Engineer: The target is a bacterial VOC family protein, and the site mixes greasy side chains with charges of both signs. How does a helical minibinder cover the first while accommodating the second?

Target: MKRNLQYEFHHFGIPLQDGRCEGTFSEKAGMLTSDNPGKFKVQWHRFTDDSPLHPLLKTVPHVAFKVDNLSAAIRDEDIILGPYEPIDDYFVAVINDAGVPIELIQTTLTDEELWERARTGKGSLYRK

Starting binder: SKRKEEKEELERKLKELKEELKALKKALKDADGEEKEEIKDKIADAKVYISVTEDKLDRVENN

Co-folded model of the target and the binder:
Amino acid sequence: MKRNLQYEFHHFGIPLQDGRCEGTFSEKAGMLTSDNPGKFKVQWHRFTDDSPLHPLLKTVPHVAFKVDNLSAAIRDEDIILGPYEPIDDYFVAVINDAGVPIELIQTTLTDEELWERARTGKGSLYRK
Amino acid sequence: SKRKEEKEELERKLKELKEELKALKKALKDADGEEKEEIKDKIADAKVYISVTEDKLDRVENN
């Protein structure tokens, strides 16, 4: 475990094999994302046939954590996506931890700032 | 134009970062103890900035 890293649970991401997924589309990732409107932090993803994402992301649920130091958190890890900056000041990478995709997020944005930037189209909302 | 200037700045930053990564990897070979771990942290940082910069370049080029 990385020294003194703080990991804060952020959400689960559930890949849908079929069915409908209303939400925000990332053309680069070939992925639709919808959020759970209730109290449970779950996102739902549907993928186009030509999505370039790693197979684990398209087939295995992932767990996302906020971290205070992304580079330290991914050091010596098996990175399967990113790092990249989908929204200005919001950094993301996904690692493969023994067959489980773990999304790691580093940001200083508050939830309100994140929503405002997402609403105004600054940067991509979703991981590549 | 602004987009051309942004692309050139990103390319310049990427070149500098890759040169820094190469130098860090070379320094790692001669390091031990705490210095080795510090250099590994710097390498991890450089790799993050390189990946982010490459993604931004891709977005500027394929906008």

Analyst: The structures and binding changes here are all computed, and none is confirmed by measurement. The binder starts with its second helix across the target's Pro83, Tyr84 and Phe91, flanked by salt bridges to the target's Arg75, Lys28 and Glu85. Each mutant is built on the incumbent, the best binder so far, and compared with it.

Engineer: Does leucine in place of Ser51 weaken or strengthen the association?

Analyst: It weakens it greatly in the prediction, leaving no reliable pose. The binder's serine rests against the target's Pro83 and hydrogen-bonds to its backbone. Leucine has no hydroxyl to offer and may be too bulky.

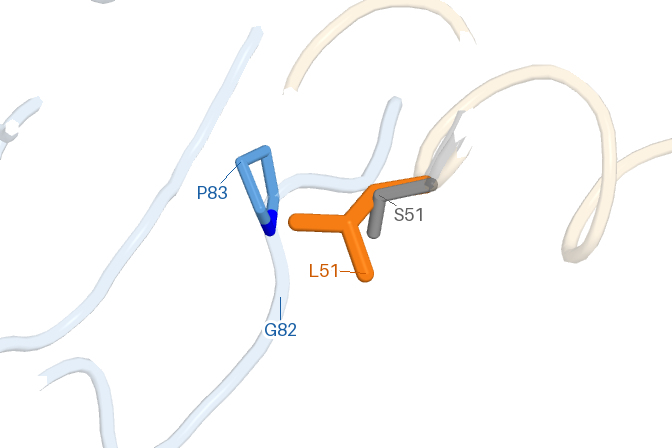
Leucine in place of Ser51, overlaid on the incumbent's pose near Gly82 and Pro83, with the old side chain gray, the new one orange and target residues blue. Here and below, any dashes link polar atoms that lie close in one sampled model; the text follows the consensus of the predictions, so the two can differ.

Engineer: What happens with aspartate in place of Glu37, isoleucine in place of Val52 and leucine in place of Asp55?

Analyst: Predicted binding drops steeply, with no dependable placement. In the incumbent, Glu37 pairs with the target's Arg75, Val52 touches its Pro83, Tyr84 and Phe91, and Asp55 pairs with its Lys28. Shorter reach, crowding or the lost charge could each contribute.

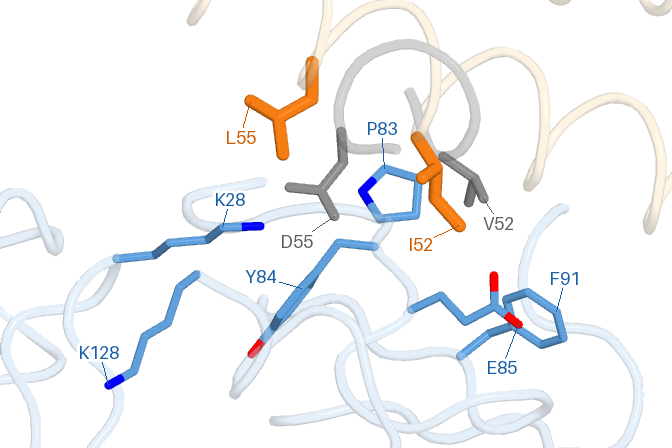
Isoleucine in place of Val52 and leucine in place of Asp55, near the target's Lys28, Pro83, Tyr84 and Phe91.

Engineer: Is binding worse or better with methionine in place of Val48?

Analyst: Better, by the prediction, and this becomes the incumbent. Valine touches the target's Ser71 and Pro83. The longer, flexible methionine keeps both and reaches Leu70 and Phe91 too, probably burying more nonpolar surface.

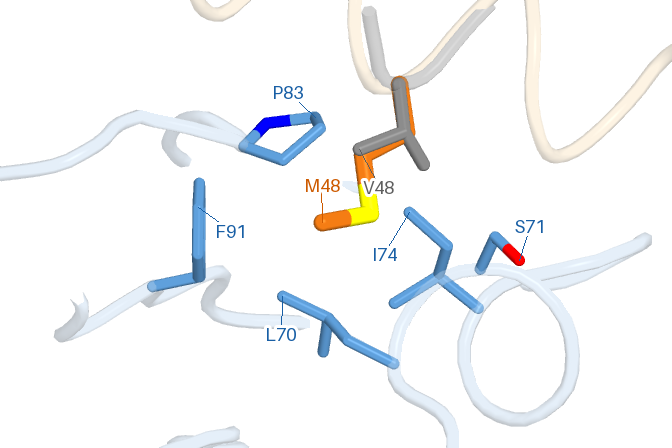
Methionine in place of Val48, among the target's Leu70, Ser71, Pro83 and Phe91.

Engineer: What affinity change is expected with glutamate in place of Asp45?

Analyst: A predicted increase, so it carries forward. Aspartate hydrogen-bonds to the target's Ser71, whereas glutamate only grazes it, so the contacts don't explain the gain. Glutamate's greater preference for helices might help.

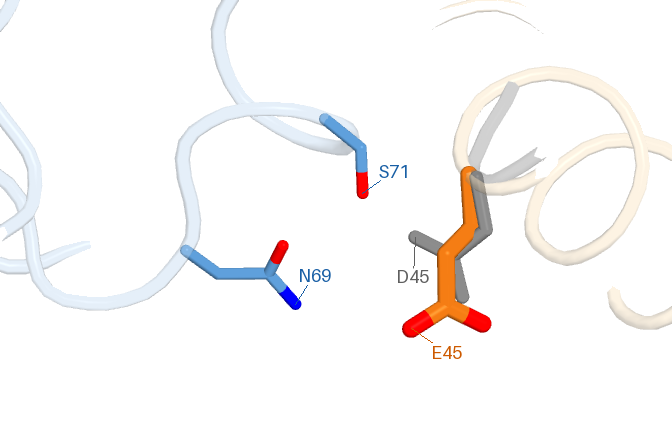
Glutamate in place of Asp45, near the target's Asn69 and Ser71.

Engineer: Does arginine in place of Glu37 weaken or strengthen binding?

Analyst: It is predicted to weaken it. The salt bridge to the target's Arg75 disappears, arginine finds no lasting partner, and the binder's Lys40 also leaves Arg75. A positive charge presumably suits that neighbor poorly.

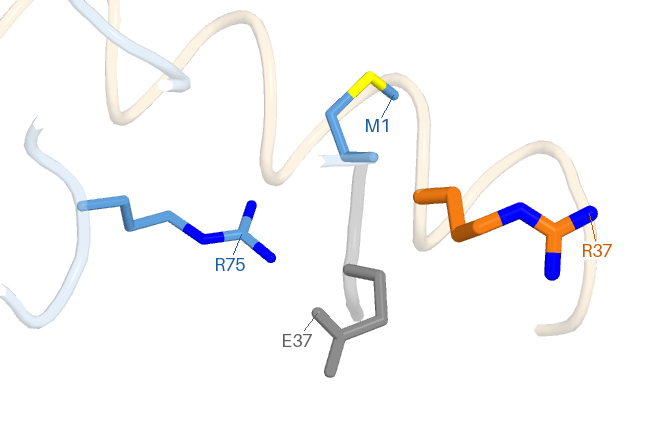
Arginine in place of Glu37, with the target's Met1 and Arg75.

Engineer: Suppose methionine goes in place of Glu38. What happens?

Analyst: Computed binding stays about level, and the incumbent stands. Glutamate has no steady target contact, and methionine merely brushes the target's Met1, probably burying little.

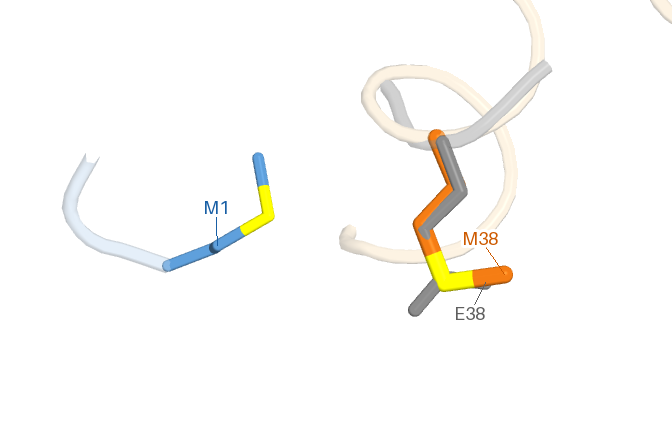
Methionine in place of Glu38, near the target's Met1.

Engineer: Worse or better with valine in place of Thr53?

Analyst: Neither, in the model, so threonine stays. Exchanging its hydroxyl for a methyl happens where neither side chain consistently meets the target.

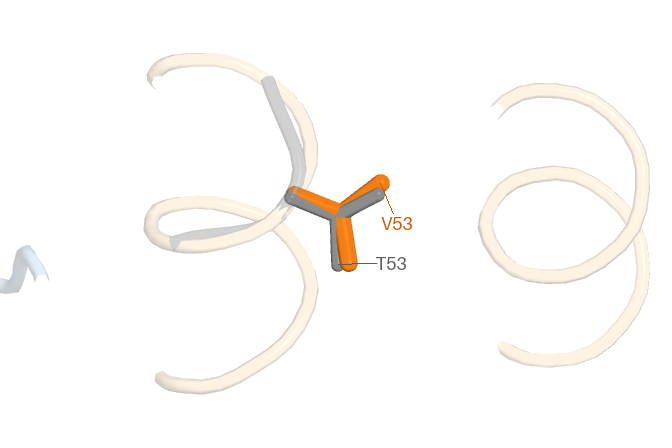
Valine in place of Thr53, with no target residue close enough to draw.

Engineer: What change is expected with isoleucine in place of Ser51?

Analyst: A large predicted decrease. Isoleucine still touches the target's Pro83 but cannot make the backbone hydrogen bond. The binder's Met48 also loses the target's Phe91, and Asp55 loses its Tyr84. Taken with leucine, this suggests that a larger, nonpolar residue here unseats the helix.

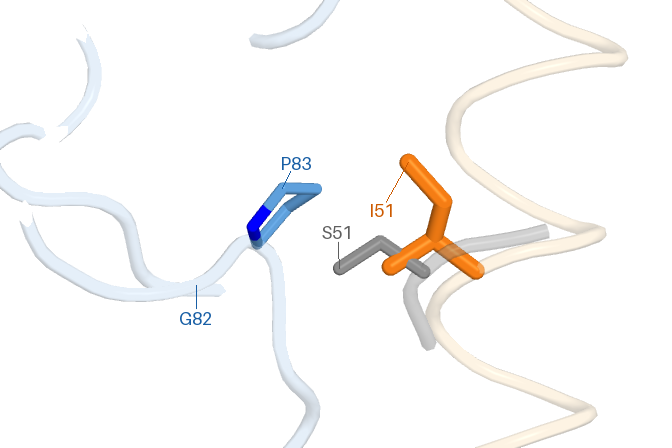
Isoleucine in place of Ser51, beside the target's Gly82 and Pro83.

Engineer: Take glutamate in place of Lys4, glutamate in place of Lys42 and tryptophan in place of Arg59. Weaker or stronger?

Analyst: Stronger in the prediction, and all three join the incumbent. Arginine touches the target's Ser124, while tryptophan spreads against its Lys28, Leu125 and Tyr126 and hydrogen-bonds to the Leu125 backbone. The binder's Asp55 gains a hydrogen bond to that tyrosine and Val60 reaches that leucine, although Asp58 loses its salt bridge to Lys28. Positions 4 and 42 have no steady contact before or after. Tryptophan therefore looks the likeliest contributor, but the shift in charge could also matter.

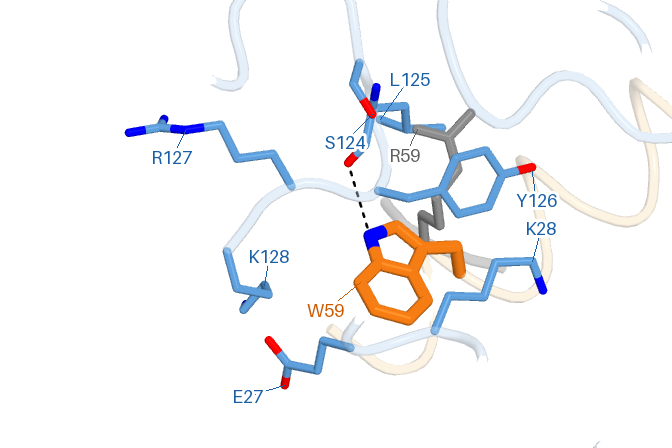
Tryptophan in place of Arg59, with the target's Lys28, Ser124, Leu125 and Tyr126.

Engineer: What happens with alanine in place of Asp55?

Analyst: Modelled binding decreases. Aspartate pairs with the target's Lys28, lies against its Tyr84 and hydrogen-bonds to its Tyr126, whereas alanine just skims Tyr84. The binder's Trp59 also loses its Lys28 contact and its hydrogen bond. Asp58 on the binder regains the lysine, apparently without making up the loss.

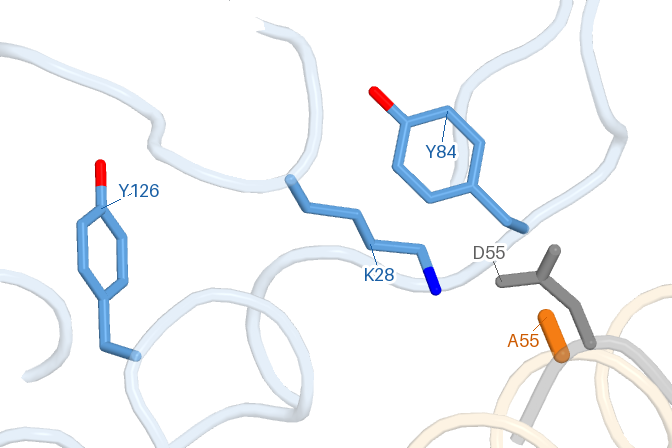
Alanine in place of Asp55, near the target's Lys28, Tyr84 and Tyr126.

Engineer: Is it worse or better with glutamine in place of Glu34?

Analyst: Neither; the prediction hardly moves, and glutamate remains. It has only a glancing contact with the target's Met1, and glutamine has no steady one, so this charge seems dispensable.

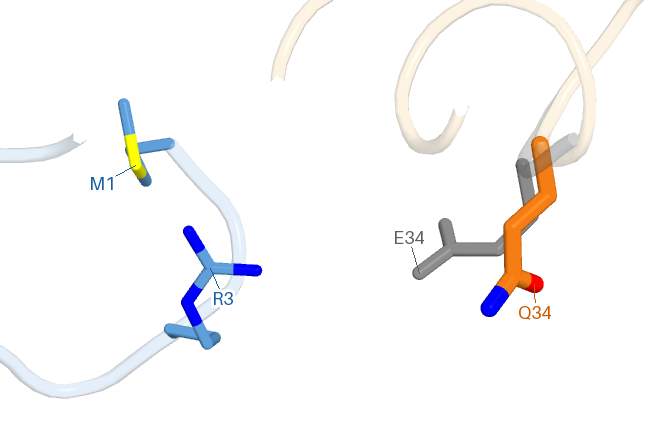
Glutamine in place of Glu34, near the target's Met1 and Arg3.

Engineer: What is the expected change with arginine in place of Lys56?

Analyst: A decrease in computed affinity. Lysine pairs with the target's Glu85 and lies against its Leu125 and Tyr126, with a backbone hydrogen bond to the tyrosine. Arginine keeps Glu85 and Leu125 and adds a salt bridge to Asp88, but loses Tyr126. Fit against the tyrosine may matter more than another exposed charge pair.

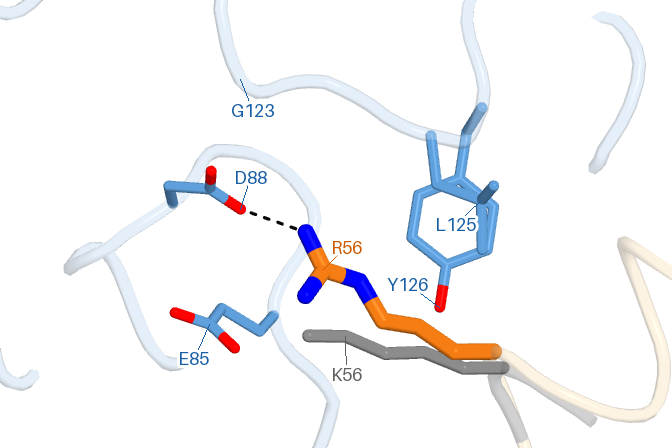
Arginine in place of Lys56, with the target's Glu85, Asp88, Leu125 and Tyr126.

Engineer: Do aspartate in place of Glu45, valine in place of Met48 and arginine in place of Trp59 weaken or strengthen the association?

Analyst: Together they are predicted to weaken it greatly. Aspartate recovers its hydrogen bond to the target's Ser71, but valine falls short of Leu70 and Phe91. Arginine gives up the target's Leu125 and Tyr126 and puts a like charge beside its Lys28. This fits the earlier gains without separating each replacement's share.

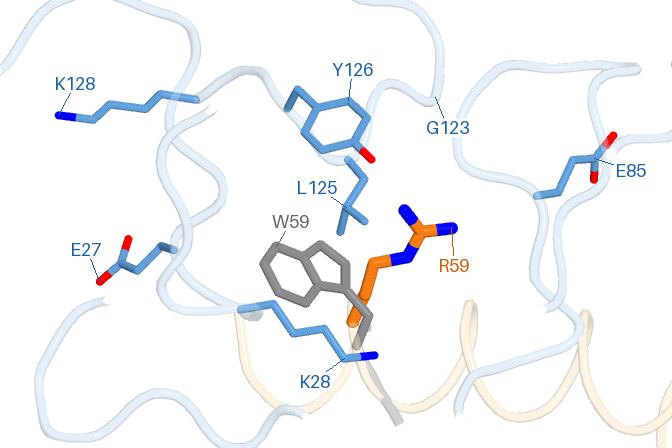
Arginine in place of Trp59, near the target's Lys28, Leu125 and Tyr126.

Engineer: And if serine goes in place of Glu45?

Analyst: Predicted binding falls. Both residues only graze the target's Ser71, though the binder's distant Asp55 stops resting against the target's Tyr126. The local contacts offer no explanation, but serine, like aspartate, favors helices less than glutamate does.

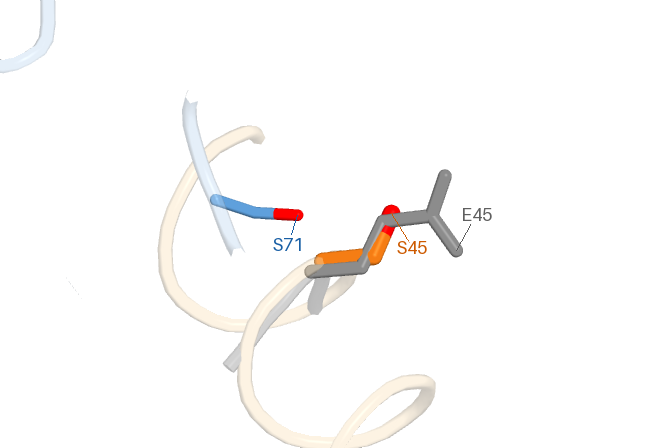
Serine in place of Glu45, beside the target's Ser71.

Engineer: Worse or better with histidine in place of Ala44, histidine in place of Met48 and phenylalanine in place of Val52?

Analyst: Far worse in the model, with no trustworthy pose. In the incumbent, Ala44 sits against the target's Ser71 and Arg75, while Met48 and Val52 share its Phe91. Three rigid rings may overcrowd this face, though none can be blamed individually.

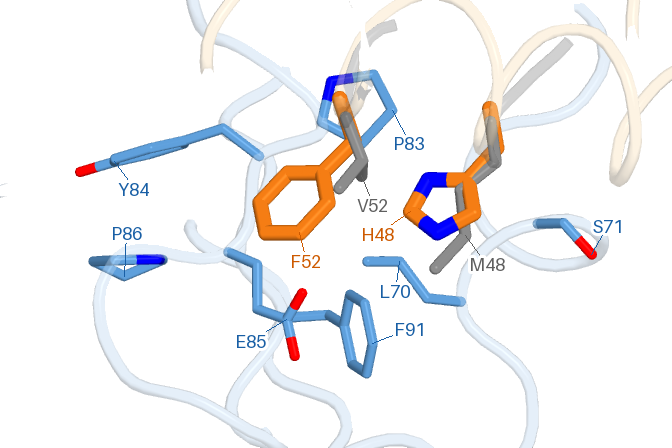
Phenylalanine in place of Val52 and histidine in place of Met48, overlaid on the incumbent's pose near the target's Leu70, Pro83, Tyr84 and Phe91.

Engineer: What is expected with aspartate in place of Glu6, lysine in place of Glu37 and arginine in place of Lys56?

Analyst: A large predicted decrease, and the binder's position becomes uncertain. Glu6 only brushes the target's Leu125, but lysine at 37 reverses the charge facing its Arg75, and arginine at 56 is already unfavorable alone. The effects may compound.

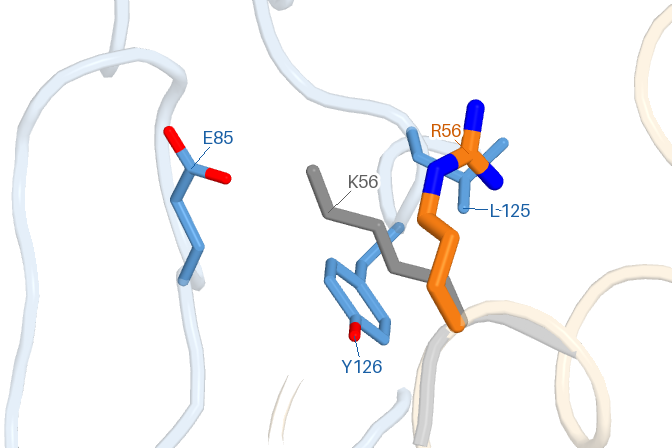
Arginine in place of Lys56, overlaid on the incumbent's pose beside the target's Glu85, Leu125 and Tyr126.

Engineer: Which design comes out best overall?

Analyst: The one carrying Glu4, Glu42, Glu45, Met48 and Trp59. It has a confidently modelled interface and is predicted to bind far better than the start.

Final binder: SKREEEKEELERKLKELKEELKALKKALKDADGEEKEEIKDEIAEAKMYISVTEDKLDWVENN

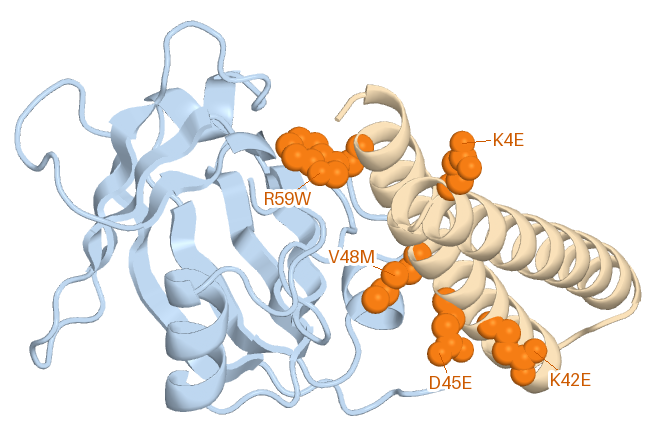
The final complex, with the target pale blue, the binder pale orange and side chains that differ from the start as orange spheres.

Engineer: So what does this target want from a binder?

Analyst: The predictions favor a helix with flexible, nonpolar methionine at 48, reaching the target's Leu70 and Phe91, and a small hydrogen-bond donor, serine, at 51 against its Pro83. Compact Ala44 and Val52 line that face, and a broad tryptophan at 59 covers the target's Leu125 and Tyr126, though these three are never varied alone.

Around them, the predictions favor acids at 37 and 55 for the target's Arg75 and Lys28, lysine at 56 for its Glu85 and Tyr126, and glutamate at 45 despite its scant contact. Binder positions 34, 38 and 53 tolerate the replacements tried. The predictions argue against bulky nonpolar residues at 51, positive charge at 37, stripping the carboxylate from 55, arginine at 56, and loading the central face with several rings at once.